# Side-chain replacements in a minibinder against ribosomal protein eL31

The target was eL31, a protein of the large ribosomal subunit, from Parvarchaeum; the sequence used may represent one domain of it.

Target sequence: MAEQQIITVNMRRGMEKVPPYKKAAAGAKYLRAFIKRHLKATDVKISQDVNNEIFSRGMKNPRPSIRVMCSKDDKKIVTVNLIKQS

The starting design was a helical minibinder of 78 residues: SRRERIVEEFVDVGVEMLYDWLSEAEIREYARLLRERFRNGDVEGAKRVLRLFAEANRVKINYKAAGELFDLYERALQ

The two are predicted to dock like this:
């Protein structure tokens, strides 16, 4: 049975002490680390739609939270897909 | 130095844009090429490097973020 979970991740803590031009990149790094730790994954693969959402407003003004669907496979690799609002 | 720190910070951002779709070997080569281009002030060369690796791996480039990356780099060096 596939293990799937919807999670809203608040990336603000990962972006607080980061120069403005690195905030979107810091958000992506935070998300990957959070999901890996939270779901005890061996690896985390962020989909292109998640990456595009994080960088959608450029590098300096990412949205602080993101809602994702996480799918964990038998090898404990988690794939993270975007859940769009609307 | 300040210049070298700026180079490394912008390389880090460029790497994060493609990170999930590149192998470890590709990440090392991509970062090396970006660093070389940024160190030499070759912004157009850095853009070509990003495009090359994105196209080789079928990554859809976020043009707004990519444009901002290079614009901010040029301003940081002034």

The site on the target comprised a helical stretch from Y21 to R32, the strand V44 to I46, a second helical stretch from Q48 to F55, and the loop running on to K60. All structures and binding effects described here came from computation, and none from experiment. Each mutant was compared with the template, meaning the best design up to that point. Replacements always refer to the binder.

## Contacts with target Y21 and Q48

The first replacement was F10→Y, in helix 1, where the phenylalanine lay against target Y21. Predicted binding was improved, and the mutant became the template. The tyrosine kept the ring contact, while binder E9 traded its hydrogen bond to Y21 for a salt bridge with target K22. The added hydroxyl may suit a partly exposed edge, but it had no evident partner to explain the gain.

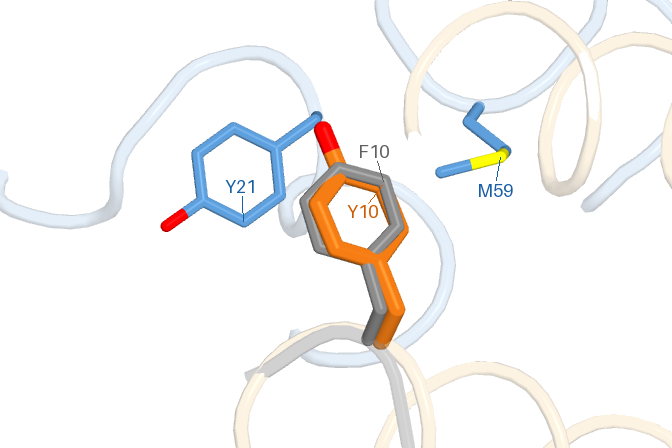
F10→Y beside target Y21 and M59, with the old side chain in gray, the new one in orange and target residues in blue. In every panel, a dashed line is a polar contact in that particular model; the description keeps to bonds found in a majority of the models.

G14→L, I27→K and K60→N were made together. G14 in helix 1 and I27 in helix 2 had no lasting target contact, while the binder's loop residue K60 made backbone hydrogen bonds with target Q48 and N52. The set was predicted to stabilize the complex and was carried forward. N60 kept the bond to Q48, and binder L72 reached target Y21, although binder D12 lost its salt bridges. Leucine favors a helix more than glycine does, and removing a lysine may help against this basic target, but neither effect was isolated.

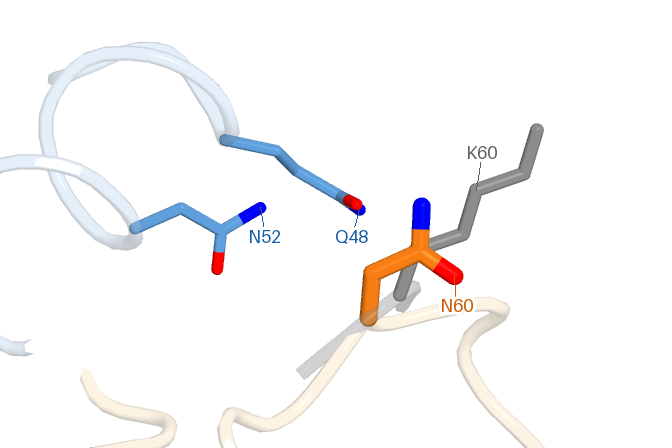
K60→N with target Q48 and N52.

## The loop beside target R32, and helix 4

Y19→R was paired with L52→E. Y19, in the loop after helix 1, rested against target R32; L52, in helix 3, was away from the interface. Predicted affinity was much lower, and the template was kept. R19 still touched R32 but brought a positive charge close to it, and binder E16 lost contact with target K29. Repulsion was a plausible cause, though L52→E could have contributed.

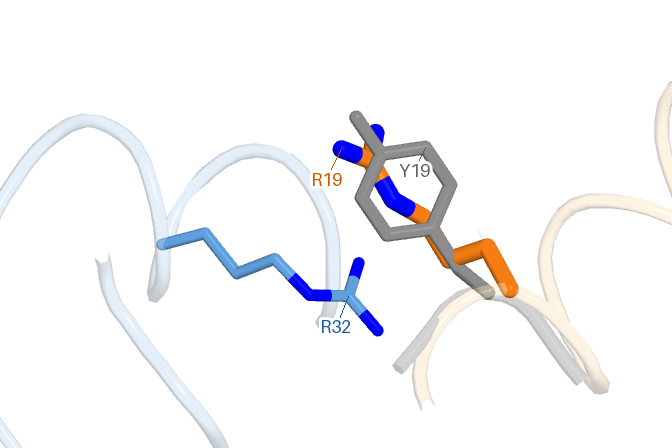
Y19→R next to target R32.

Another mutant combined Y10→F, Y19→R and F38→L. The tyrosines touched target Y21 and R32, respectively, and F38 in helix 2 had no regular target partner. The combination was predicted to be strongly deleterious. The binder could not be placed reliably on the target, so there were no new contacts to interpret. It had both undone the earlier gain at position 10 and put arginine at position 19.

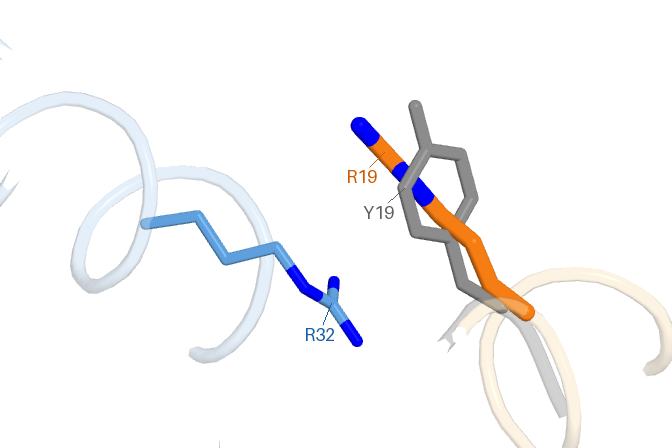
Y19→R and target R32.

Y30→F, L52→E, G67→D and L69→H followed. Of the old residues, only L69 in helix 4 touched the target, at Y21 and M59. Predicted binding was stronger, and all four replacements entered the template. H69 touched only M59, which also gained contacts from binder V13 and M17. The new acids had no steady partners but may have complemented the target's overall positive charge. No single replacement could be credited, but L52→E was evidently tolerable in this setting.

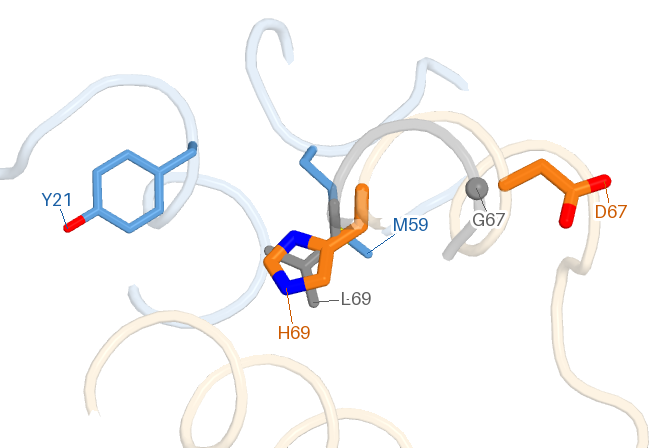
L69→H and G67→D, with target Y21 and M59.

Y19→R was then made alone, removing the ring that lay against target R32. Predicted binding was reduced. The arginine again sat close to R32, and a new contact between binder W21 and target I46 did not compensate. An aromatic ring can interact favorably with a guanidinium group, whereas another arginine carries the same charge, which probably accounted for the loss.

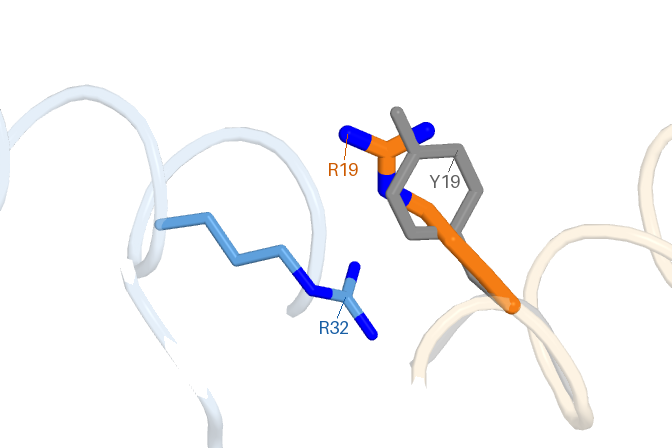
The Y19→R replacement facing target R32.

The trio Y10→F, Y19→R and F38→L was applied to the updated template, in which Y10 still met target Y21, Y19 met R32, and F38 had no partner. It was predicted to destabilize the complex greatly. This time the contacts could be read: F10 stayed against Y21, R19 crowded the charge of R32, binder D20 lost target I46, and binder E68 lost its hydrogen bond to the M59 backbone. The loss exceeded that from Y19→R alone, suggesting a further cost from one or both of its companions.

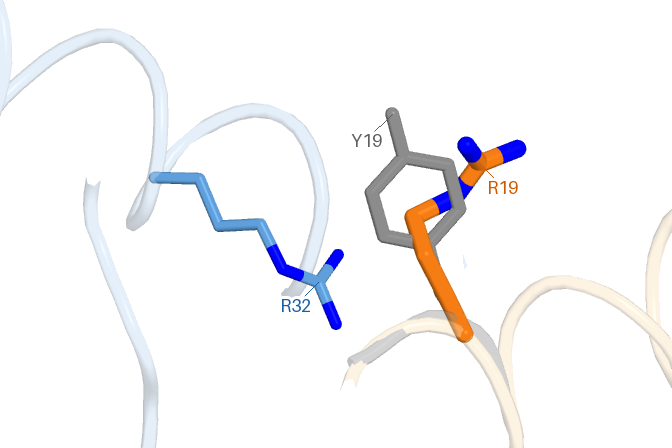
Y19→R shown against target R32.

## Helix 4 and the target's G58 to K60 loop

F38→L was next combined with K64→E and D71→A, both in helix 4. None of the old side chains had a steady hold on the target. Predicted affinity was higher, and this mutant became the template. The new residues made no lasting contacts either, but in helix 1, E9 gained contact with target K22 and V13 with target Y21. The benefit was presumably indirect, through charge or helix stability, and the contacts did not reveal its source. Leucine at position 38 was at least compatible with a gain.

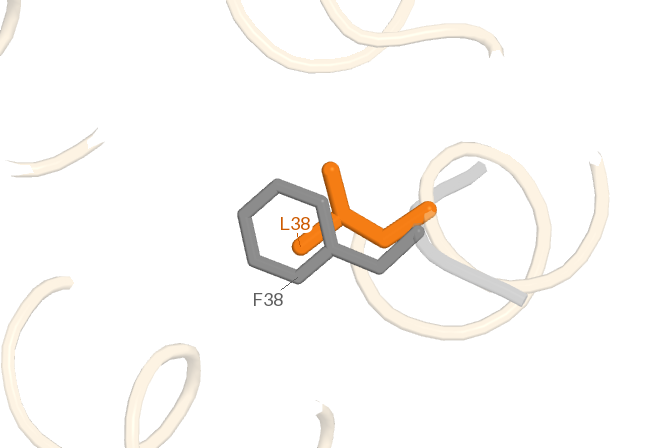
F38→L, with no target residue near enough to be drawn.

Y10→F and L72→E altered the residues lying against target Y21 and target K60, respectively. Predicted binding was much weaker. F10 no longer held Y21, and E72 touched M59 without forming a salt bridge to K60. Binder N62 also lost its hydrogen bond to the backbone of target F55. The result fitted a preference for tyrosine at position 10, though losing the nonpolar leucine may have mattered too.

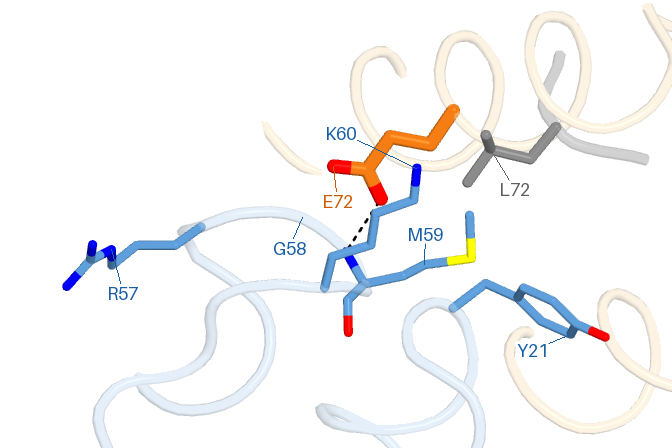
L72→E among target Y21, G58, M59 and K60.

V59→A and A65→L were tested as a pair. The binder's loop residue V59 only grazed target Q48, while A65 in helix 4 sat against target G58. The pair was predicted to be severely deleterious, and no dependable binding arrangement emerged. An alanine facing a glycine allows close approach of the backbones, so leucine may have been too bulky, although shrinking V59 could also have unsettled its loop.

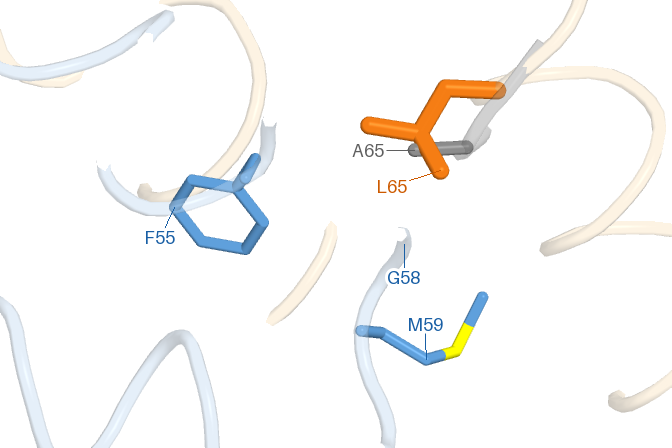
A65→L near target F55, G58 and M59.

## Helix 1 and the following loop

Y10→H, E16→I and R58→Y all changed interface residues of the binder. Y10 touched target Y21; E16 lay across A25 and K29 and formed a salt bridge with R32; R58 made a backbone hydrogen bond with Q48. Predicted binding was greatly reduced. The model gave no trustworthy placement of the binder. Isoleucine cannot pair with R32, making it a reasonable suspect, but the effects could not be separated.

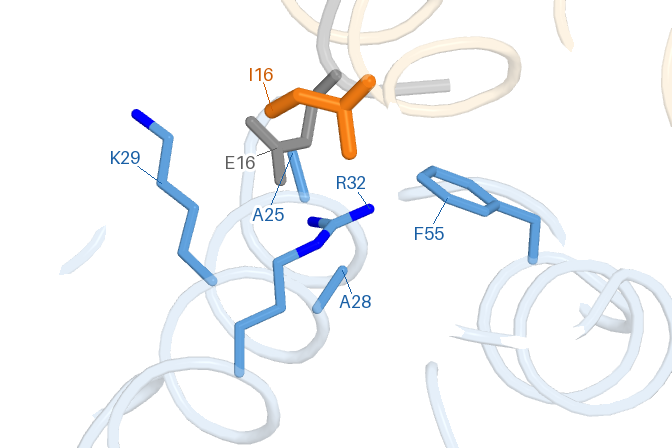
E16→I with target A25, A28, K29 and R32.

In the mutant M17→L, D20→Q and V59→R, the old residues had differing roles. M17 touched target F55 and M59 and made a backbone hydrogen bond with N51. D20 formed a salt bridge with target R32 and both touched I46 and hydrogen-bonded to its backbone. V59 brushed Q48. Predicted affinity was far lower. L17 and Q20 kept the nonpolar contacts but lost the polar ones, while R59 gained nothing and neighboring R58 lost its bond to Q48. Removing the charge that paired with R32 probably contributed.

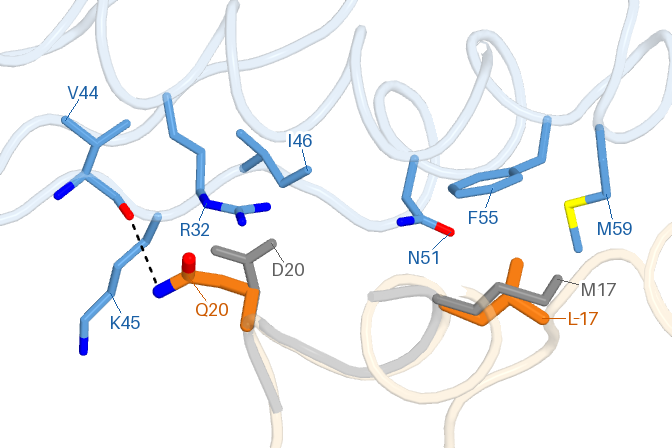
D20→Q and M17→L, with target R32, I46, N51, F55 and M59.

Y19→R was made singly on the current template, where the tyrosine still leaned on target R32. Here predicted binding was far weaker. The like charges were again close, and target I46 lost binder D20 while gaining W21. Arginine at position 19 thus appeared to disturb the neighboring loop contacts as well as repel R32.

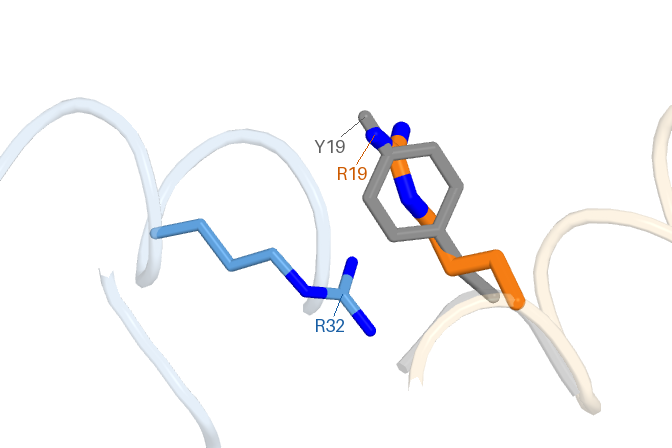
Y19→R alongside target R32.

E9→T, V13→A, E16→A and A66→V came together. In helix 1, E9 touched target Y21 and K22, V13 touched both of these and M59, and E16 spanned A25, K29 and R32. A66 in helix 4 made marginal contact with M59. The mutant was predicted to destabilize the complex markedly. The binder shifted, with T9 retaining only Y21, A13 only M59 and A16 only A25; V66 had no steady partner. Shorter, uncharged side chains probably left the target's basic helix poorly covered.

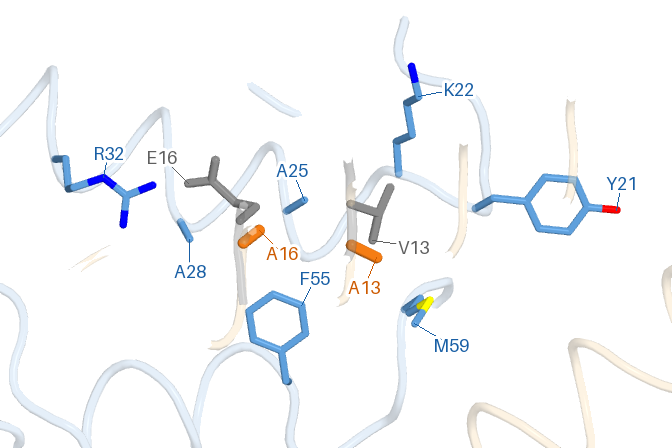
V13→A and E16→A opposite target Y21, K22, A25, R32 and M59.

M17→Y was accompanied by F53→Y. M17 lay against target F55 and M59, with a backbone hydrogen bond to N51, whereas F53 in helix 3 made no regular target contact. The pair was predicted to be beneficial and was carried into the template. Y17 preserved the methionine's interactions and also pressed against N51. Binder N60 gained a further hydrogen bond to target Q48 but lost one with N52. The larger ring probably filled this patch more fully, though F53→Y may have shared in the gain.

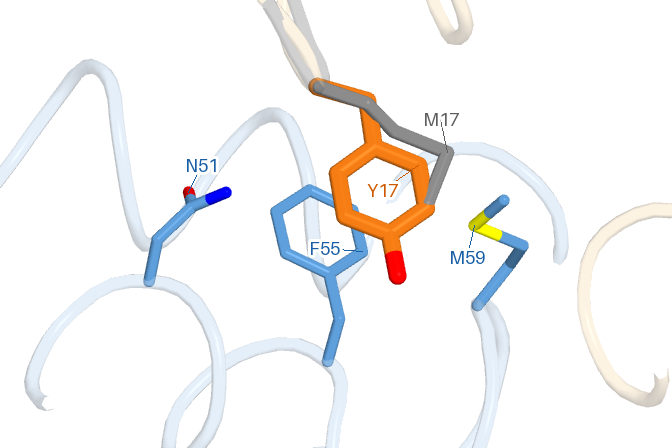
M17→Y with target N51, F55 and M59.

V13→S, L14→F, Y19→S and N62→D were introduced together. V13 touched target K22, A25 and M59, L14 just reached M59, Y19 covered R32, and N62 hydrogen-bonded to the F55 backbone. Predicted affinity was much lower, and the binder's position was left uncertain. Serines offer little nonpolar surface, and aspartate cannot donate a side-chain hydrogen bond as asparagine can; any of these changes could have contributed.

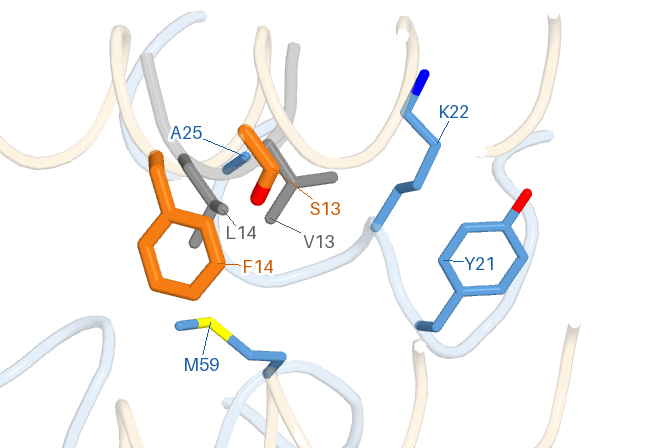
V13→S and L14→F near target Y21, K22, A25 and M59.

E16→Y, Y19→K, R58→N and L72→E formed another set. E16 had its salt bridge to target R32, Y19 lay against that same arginine, R58 bonded through backbone to Q48, and L72 touched target K60. Predicted binding was sharply reduced. Y16 hydrogen-bonded to R32 and added contact with A28, N58 kept the backbone bond, and E72 formed a salt bridge with K60. However, K19 placed a positive charge by R32 just as an acid was removed, which probably outweighed the new interactions.

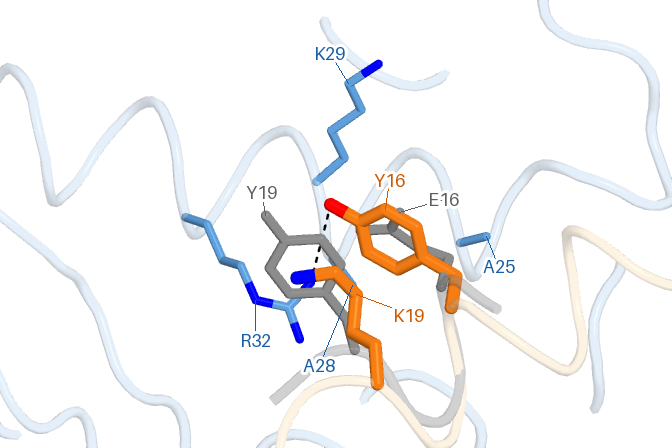
E16→Y and Y19→K with target A25, A28, K29 and R32.

## What the target wants from a binder

The best design was the template that received M17→Y and F53→Y. It also carried F10→Y, G14→L, I27→K, Y30→F, F38→L, L52→E, K60→N, K64→E, G67→D, L69→H and D71→A. Its interface was modelled with confidence, and its predicted binding was far stronger than that of the starting design.

Final sequence: SRRERIVEEYVDVLVEYLYDWLSEAEKREFARLLRERLRNGDVEGAKRVLREYAEANRVNINYEAADEHFALYERALQ

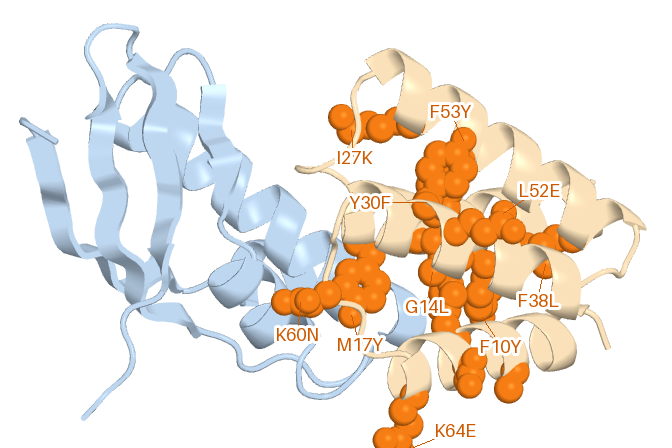
The final complex, with the target in pale blue, the binder in pale orange and side chains that differ from the start as orange spheres.

The predictions favored surrounding target R32 with acids at binder positions 16 and 20 and an aromatic ring at 19. Along helix 1, they favored tyrosine at 10 against target Y21, glutamate at 9 near K22, a nonpolar valine at 13, and tyrosine at 17 against N51, F55 and M59. Binder W21, never varied, covered target S47, Q48 and N51.

Elsewhere, the favored design held target Q48 through hydrogen bonds from binder R58 and N60, and the F55 backbone through N62. Helix 4 presented a small alanine at 65 to target G58, histidine at 69 to M59, and leucine at 72 to K60.

Above all, the predictions argued against a positive charge at position 19. They also disfavored mutants that removed the acids near R32, shrank V13, enlarged A65 or made L72 acidic, although those replacements came in groups. Only the preferences for tyrosine over phenylalanine at 10 and over arginine at 19 rested on single replacements.